# A minibinder interface with bacterial GlcNAc-PI de-N-acetylase

The target is a bacterial GlcNAc-PI de-N-acetylase.

Target sequence: MSTIVSFHAHPDDECIVSGGTLAAAHAEGHRTVLVVATRGELGEVAPGVLEEGETLAERRTGELLDAARILGIDRVEFLGYLDSGVVGAESNEADGSFWSADPEAAAERLAAILDSEEPDVLTVYDDHGGYGHPDHIQVHRVGHRAAALSGVPRVLEVTMNRDHIRNLLGRKPADAVRRSVRGMLPKNRLGRQMLRKLKVYAGPFGSPEEIITHAIDVSAWLGAKRAAMAAHASQIPADSWFLQLPDDAFAAAFGTEWYIDPSSPRAAGDGFIDSIWR

Starting binder: MRLMLYFVIGLLDPLIASILRDIYLAGASEQSEEDVEQVAKFFRNVFDLILLVATDGDVGSPEGKYFKEKFEKMLERNVKKAREKYEKKRKAQ

The predicted pose of the binder on its target:
Amino acid sequence: MSTIVSFHAHPDDECIVSGGTLAAAHAEGHRTVLVVATRGELGEVAPGVLEEGETLAERRTGELLDAARILGIDRVEFLGYLDSGVVGAESNEADGSFWSADPEAAAERLAAILDSEEPDVLTVYDDHGGYGHPDHIQVHRVGHRAAALSGVPRVLEVTMNRDHIRNLLGRKPADAVRRSVRGMLPKNRLGRQMLRKLKVYAGPFGSPEEIITHAIDVSAWLGAKRAAMAAHASQIPADSWFLQLPDDAFAAAFGTEWYIDPSSPRAAGDGFIDSIWR
Amino acid sequence: MRLMLYFVIGLLDPLIASILRDIYLAGASEQSEEDVEQVAKFFRNVFDLILLVATDGDVGSPEGKYFKEKFEKMLERNVKKAREKYEKKRKAQ
Repeated sequence: MSTIVSFHAHPDDECIVSGGTLAAAHAEGHRTVLVVATRGELGEVAPGVLEEGETLAERRTGELLDAARILGIDRVEFLGYLDSGVVGAESNEADGSFWSADPEAAAERLAAILDSEEPDVLTVYDDHGGYGHPDHIQVHRVGHRAAALSGVPRVLEVTMNRDHIRNLLGRKPADAVRRSVRGMLPKNRLGRQMLRKLKVYAGPFGSPEEIITHAIDVSAWLGAKRAAMAAHASQIPADSWFLQLPDDAFAAAFGTEWYIDPSSPRAAGDGFIDSIWR
Repeated sequence: MRLMLYFVIGLLDPLIASILRDIYLAGASEQSEEDVEQVAKFFRNVFDLILLVATDGDVGSPEGKYFKEKFEKMLERNVKKAREKYEKKRKAQ
């Protein structure tokens, strides 16, 4: 029996990027611990979803606990910071936000949990927080510091495989769009704003496959992963593209979970490690 | 082609949502509605090009029609959600 602590910024991150890993670890008889920095207070929510007097934090806490039960997570902890919002938001600097937190103080909070659990593996996010959300970047920074304080033997950085995503999109259609896109944009201020947004979306997301060390096949756990994603109903509604994918598309999108061990780079031509315990 | 078109729609969905949200957060105006129409036209043109290439010109096939319909439903959902959020905010004032 081994122990994994999986550290995330907001409720729903854990099932999207690591739900299969967590379900598989539980099914294999390992202890699974989930730590979330915030209660996702600044998430979007459709009108009428919240009950009268209910806060989004309360709703998302309940959803996270339901998802955790589905994944078989043994312990759920919150660090008690507030959601910082997207890059550039004024909330990034709000008192109590995770982004503005003293990194050492935040790491000491996490380290207390790591000390009590003595995990074999801590998971955090890659160094640019997947797509650059301040709280995801803080997970990377705080998680590594906490692991150093507690002496955790293995830290894995969950990431998206950039090359896998690009292969799924096809080169021919992508090339055609790239050649034509500027001519399709409005020739005005809106078009310039749209181009900036497109560049952000085309910017660094996930990681190049060459630096990824672990590919965890979670295809046996996609039922649990999909159900846990659906438990986050305020954020992943039933009509979302996540949940509308047929089984084969869902497997292509979510059937492998990817990690970087930054201490053990993969040599060119080597295969991926297929277990988080090595 | 089938998996690729699902992923294309999945990548376009949040991008469209983000752009439409920016327009509606800037406030309601005649320019805002024209901007929404230009965004929708742009993404229809992009998806039509992708579909044309992906189907090797046979956009009228059952699969071509299916994915065109999936895209249009996704686009309409995004426009509707953005408008509903704006209208809810206005009424709360």

Structures and binding changes alike come from a model's prediction of each variant's interface, not from measurement.

## The surface around target M194 and Y201

Round 1 changes the binder with P14→M in helix 1 and K85→M in helix 3, and predicted binding is improved. P14 makes a backbone hydrogen bond to target Y201, whereas M14 rests against target F242. K85 has no steady partner, but M85 reaches target P47. Binder Y6 and I9 also pick up target W241. Added nonpolar contact plausibly explains the gain, though neither change is isolated. Both carry forward into the running best.

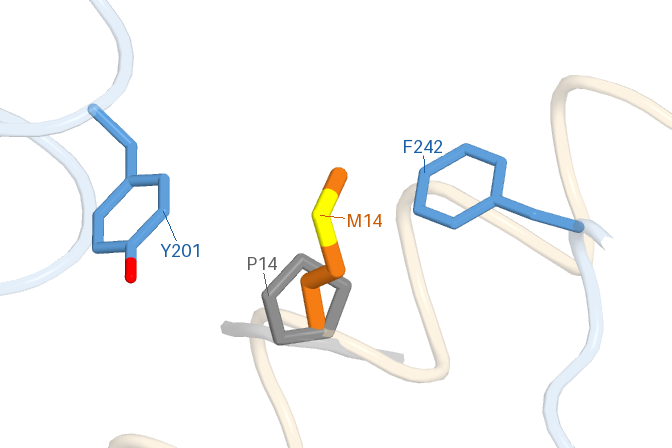
P14→M beside target Y201 and F242, with the old side chain gray, the new one orange and target residues blue. These views use one predicted model apiece and draw its polar contacts as dashes; the description keeps to bonds found in a majority of the models.

Round 2 pairs M4→L in helix 1 with F42→L in helix 2, giving a large predicted loss. F42 spans a hydrophobic patch of target V181, M184, L185, M194 and L198, of which L42 reaches only the methionines. L4 touches just target L169. Leucine seems too small to replace the ring at 42, although position 4 may share the blame. Neither change is kept.

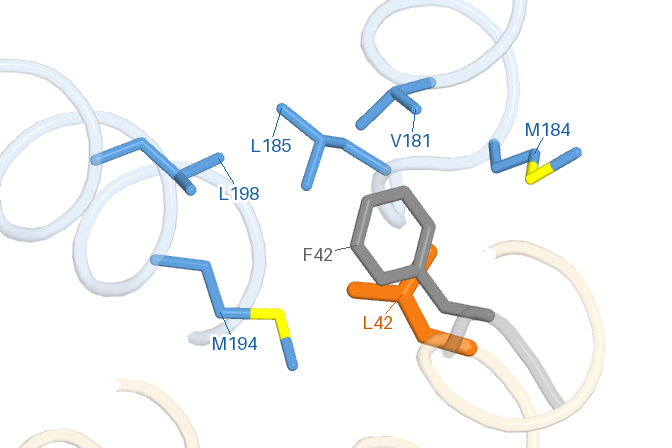
F42→L among target V181, M184, L185, M194 and L198.

Round 3 brings V8→I and S18→D in helix 1 and K81→Y in helix 3. The result is a predicted gain. V8 only grazes target L169, while the larger I8 settles against both L169 and P173. S18 hydrogen-bonds to target K197; the negatively charged D18 forms a salt bridge with that lysine and a hydrogen bond to target Y201. Y81 finds target A46, where K81 has no lasting contact. Any of these could contribute, and all three changes join the running best.

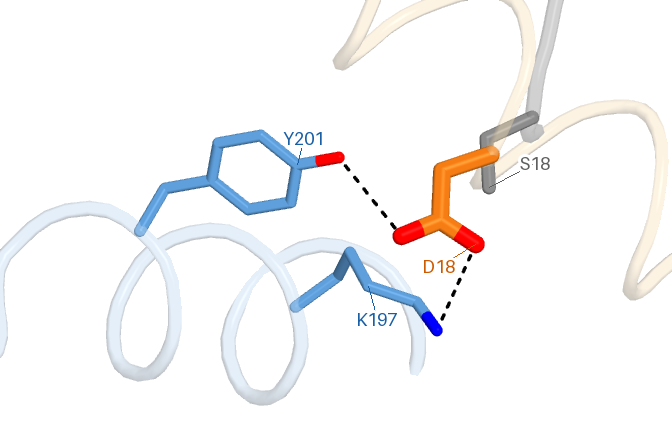
S18→D with target K197 and Y201.

Round 4 makes I8→L, G10→M and I19→W in helix 1, and predicted binding is sharply reduced. L8 loses target P173. Where G10 hardly meets target W241, M10 contacts it along with F242, A253 and F254. W19 keeps I19's partners, target M194 and K197, and adds L198 and Y201. Meanwhile, binder M4 loses target G170 and P173, and binder L11 loses target Y201. The added bulk may displace the helix, so new contacts need not mean a better fit. The running best stands.

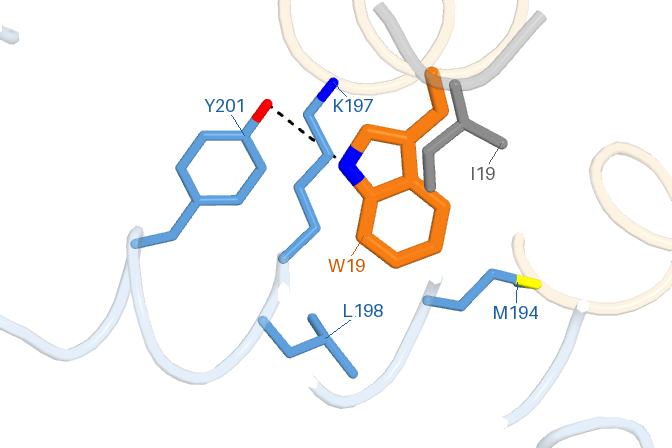
I19→W next to target M194, K197, L198 and Y201.

## The binder's aromatic residues and their neighbours

Round 5 combines Y6→F and F7→I in helix 1 with L49→A in helix 2, for a large predicted loss. F6 retains Y6's backbone hydrogen bond to target W241 and its contacts with L245 and P246. F7, however, covers target L168, W241, A249, A252 and A253, while I7 only skims the surface. A49 likewise gives up L49's packing against target A176, V177 and M184. Lost hydrophobic coverage is the likely cause, and the changes are dropped.

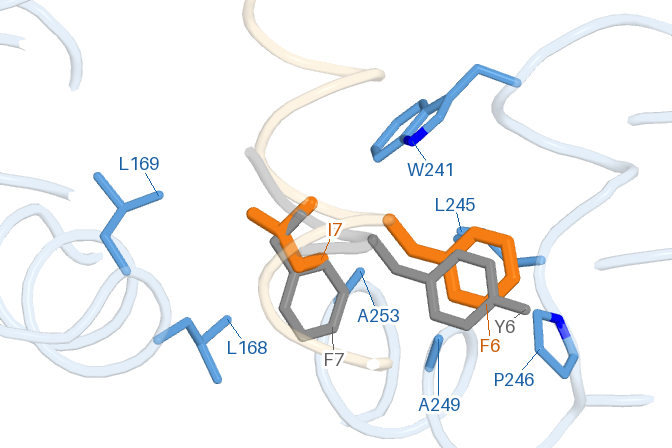
Y6→F and F7→I near target L168, W241, L245, P246, A249 and A253.

Round 6 tries D13→E and L15→Y in helix 1 together with F42→Y. Predicted binding is greatly reduced. Position 13 stays marginal to target W241, and position 15 keeps target L198 and Y201. Y42 gains a hydrogen bond to the backbone of target V181 but loses L198, while binder I23 and Q38 lose target L190 and P186, respectively. A hydroxyl may sit poorly in this nonpolar patch, though the other changes could also matter. None is kept.

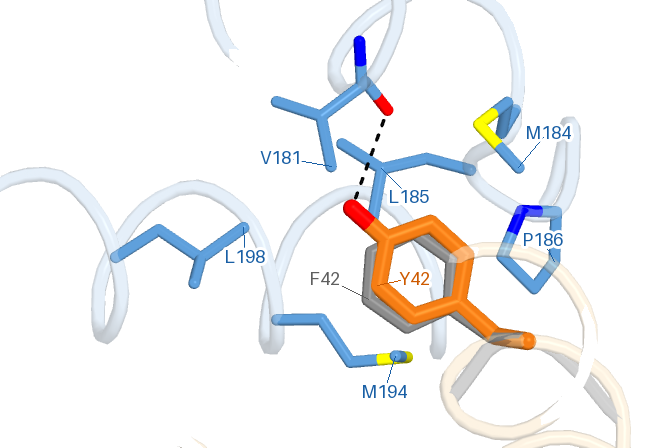
F42→Y with target V181, M184, L185, P186, M194 and L198.

In round 7, G10→L, Q38→M and R77→H, one in each helix, produce a predicted loss. L10 adds contact with target W241 and F242. M38 still lies against target P186 and L190 but lacks the amide with which Q38 hydrogen-bonds to N188. H77, like R77, scarcely reaches the target. Binder Y24 also loses its hydrogen bond to target E44. The missing polar contacts may outweigh the new packing, and the running best stays.

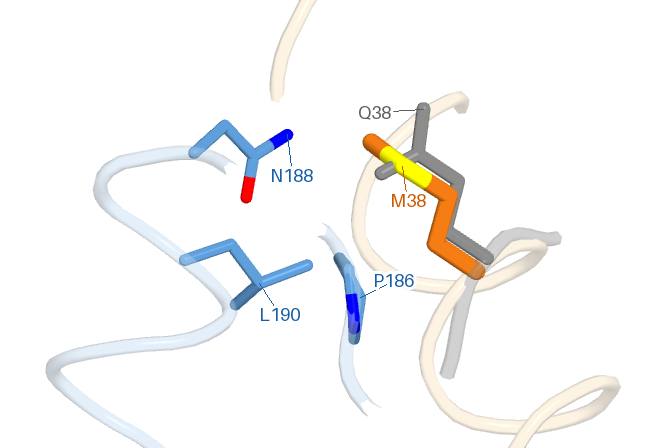
Q38→M beside target P186, N188 and L190.

## The stretch from target L168 to V177

Round 8 introduces M4→T and, in helix 2, D35→N, leaving predicted binding essentially unchanged. M4 touches target L169, G170 and P173. T4 keeps only L169 but hydrogen-bonds to the backbone of target L168, which may compensate. N35 rests on target L190 as D35 does, suggesting that the charge is dispensable. The running best retains M4 and D35.

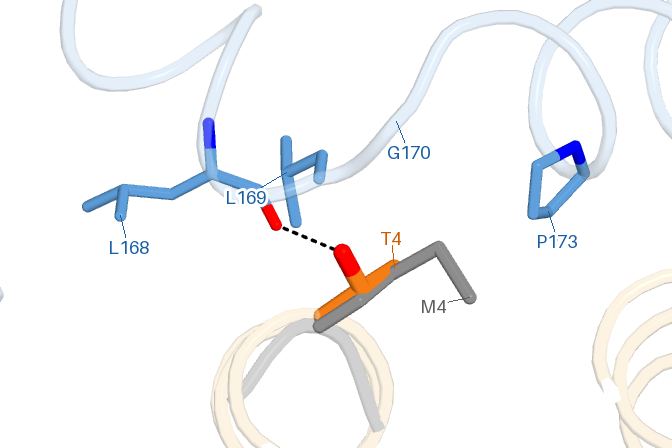
M4→T with target L168, L169, G170 and P173.

Round 9 applies M4→G, F7→I and D35→L, and a large predicted loss follows. G4 has no side chain to replace M4's packing, and glycine tends to weaken helices. Of F7's partners, I7 holds only target A252 and A253. L35 preserves the contact with target L190. Binder I8 loses target P173, and binder L11 loses target L169 and Y201, suggesting that the start of helix 1 loosens. The changes are discarded.

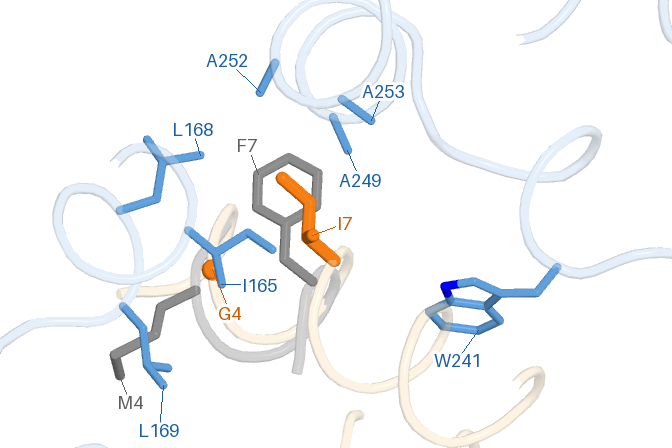
F7→I and M4→G near target L168, L169, W241, A249, A252 and A253.

With R21→K in helix 1 and I50→V in helix 2, round 10 leaves predicted binding about level. K21 keeps the positive charge and the salt bridge to target E44. The shorter V50 loses target V177 but still meets P173. Both conservative changes appear tolerated, though neither is carried forward.

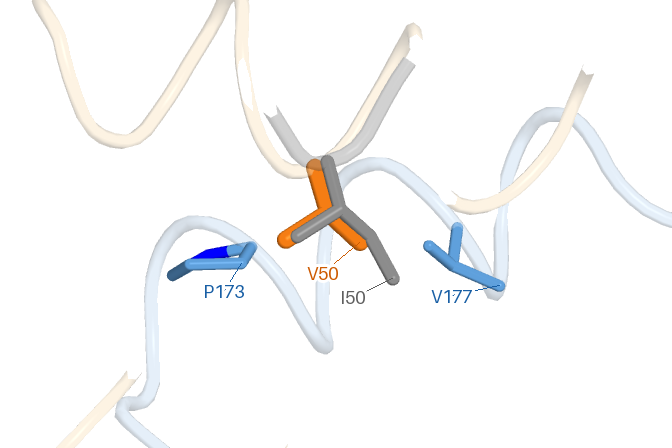
I50→V alongside target P173 and V177.

Round 11 couples M4→L with M85→E, and predicted binding is strongly reduced. L4 keeps target L169 without M4's reach to G170 and P173, and neighbouring binder I8 loses target L169 and P173. E85 gives up M85's contact with target P47, a nonpolar ring that offers little to a carboxylate. Either site could account for the loss, and the running best holds.

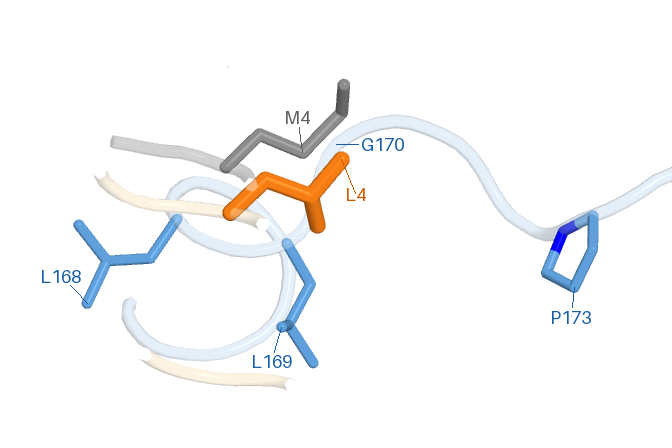
M4→L beside target L168, L169, G170 and P173.

Round 12 makes F7→L, R21→K and L49→V, giving a predicted loss. L7 retains only target L168 from F7's broad footprint, and binder I8 and L11 both come away from target L169. V49 loses target V177. K21 touches target E44, this time without a salt bridge. Since round 10 tolerates that lysine, the smaller hydrophobic residues are the likelier cause. Nothing carries forward.

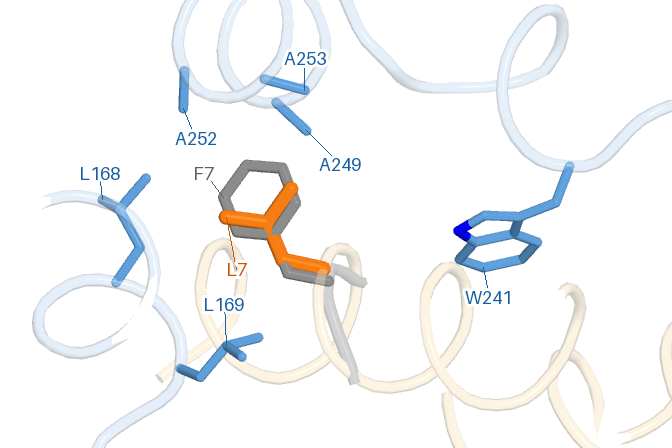
F7→L among target L168, L169, W241, A249, A252 and A253.

Round 13 combines M4→L, Y24→R and R77→K. Predicted binding is reduced. R24, in helix 1, replaces Y24's hydrogen bond to target E44 with a salt bridge, and K77 forms another with target D239, which R77 only brushes. However, L4 again contacts only target L169, binder I8 loses target P173, and binder Q38 loses target P186 and N188. The new charge pairs apparently fail to offset these losses, so the running best remains.

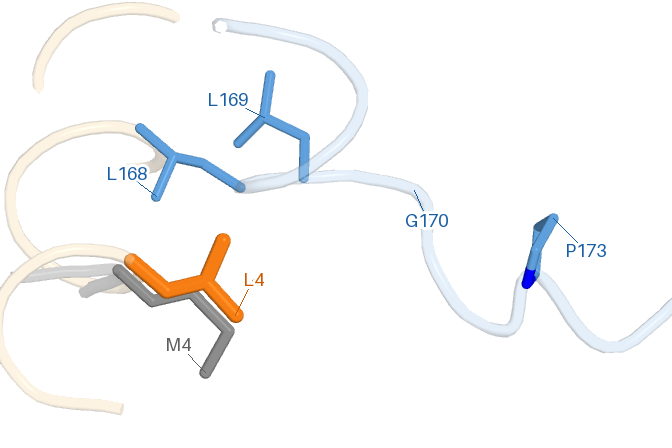
M4→L and the target residues L168, L169, G170 and P173.

## The surfaces at target A176 and L198

Round 14 tests I8→W, L15→E and L49→F, with a predicted loss. W8 keeps I8's partners, adds target A174, V177 and V200, and hydrogen-bonds to the backbone of target L169. F49 adds target S180 to L49's contacts. E15 keeps target L198 but leaves Y201, hydrogen-bonding instead to the backbone of target K199 and V200. Binder L11 and D18 also lose target Y201. Disruption around that tyrosine, perhaps from putting a charge in a hydrophobic site, may outweigh the added contacts. The changes are not kept.

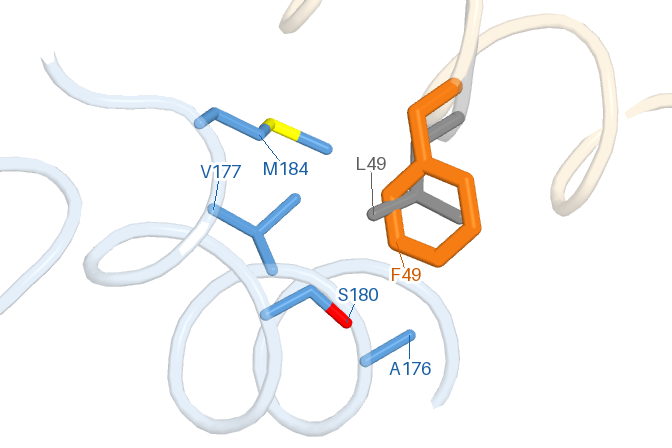
L49→F with target A176, V177, S180 and M184.

## The whole interface

The best design overall comes from round 3 and carries V8→I, P14→M, S18→D, K81→Y and K85→M. Its interface is modelled with confidence, and its predicted binding is improved over the start.

Final binder: MRLMLYFIIGLLDMLIADILRDIYLAGASEQSEEDVEQVAKFFRNVFDLILLVATDGDVGSPEGKYFKEKFEKMLERNVKYAREMYEKKRKAQ

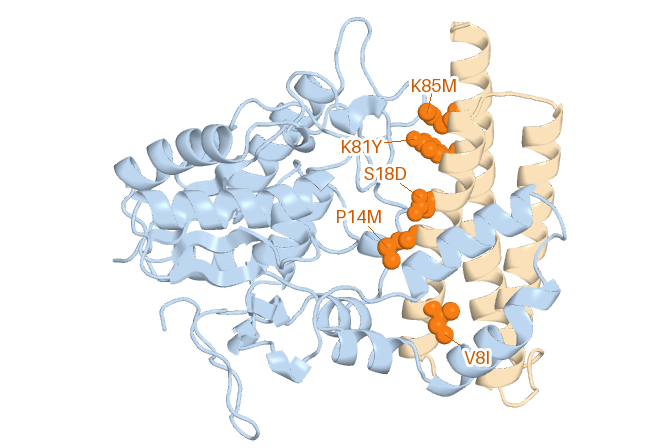
The final complex, with the target pale blue, the binder pale orange and side chains that differ from the start as orange spheres.

The predictions favor a closely fitted hydrophobic face on binder helices 1 and 2, although every round changes several residues, so individual preferences are inferred. That face has phenylalanine at 7, between target L168, W241 and A253, and at 42, among target V181, M184, M194 and L198. Binder I8, L15 and L49 support them. Position 4 suits methionine and appears to accept a threonine that hydrogen-bonds to the target backbone.

Around this core, the predictions favor acidic D18 and D22 facing target K197, a positive residue at 21 facing target E44, and the amide of Q38 facing target N188. On helix 3, they favor uncharged Y81 and M85 against target A46 and P47.

The changes to avoid are those that accompany predicted losses: smaller side chains at binder positions 7, 42 or 49, tyrosine at 42, leucine or glycine at 4, added bulk at 10 or 19, and glutamate at 15 or 85. Extra contacts seem to help little when they unsettle the ones already in place.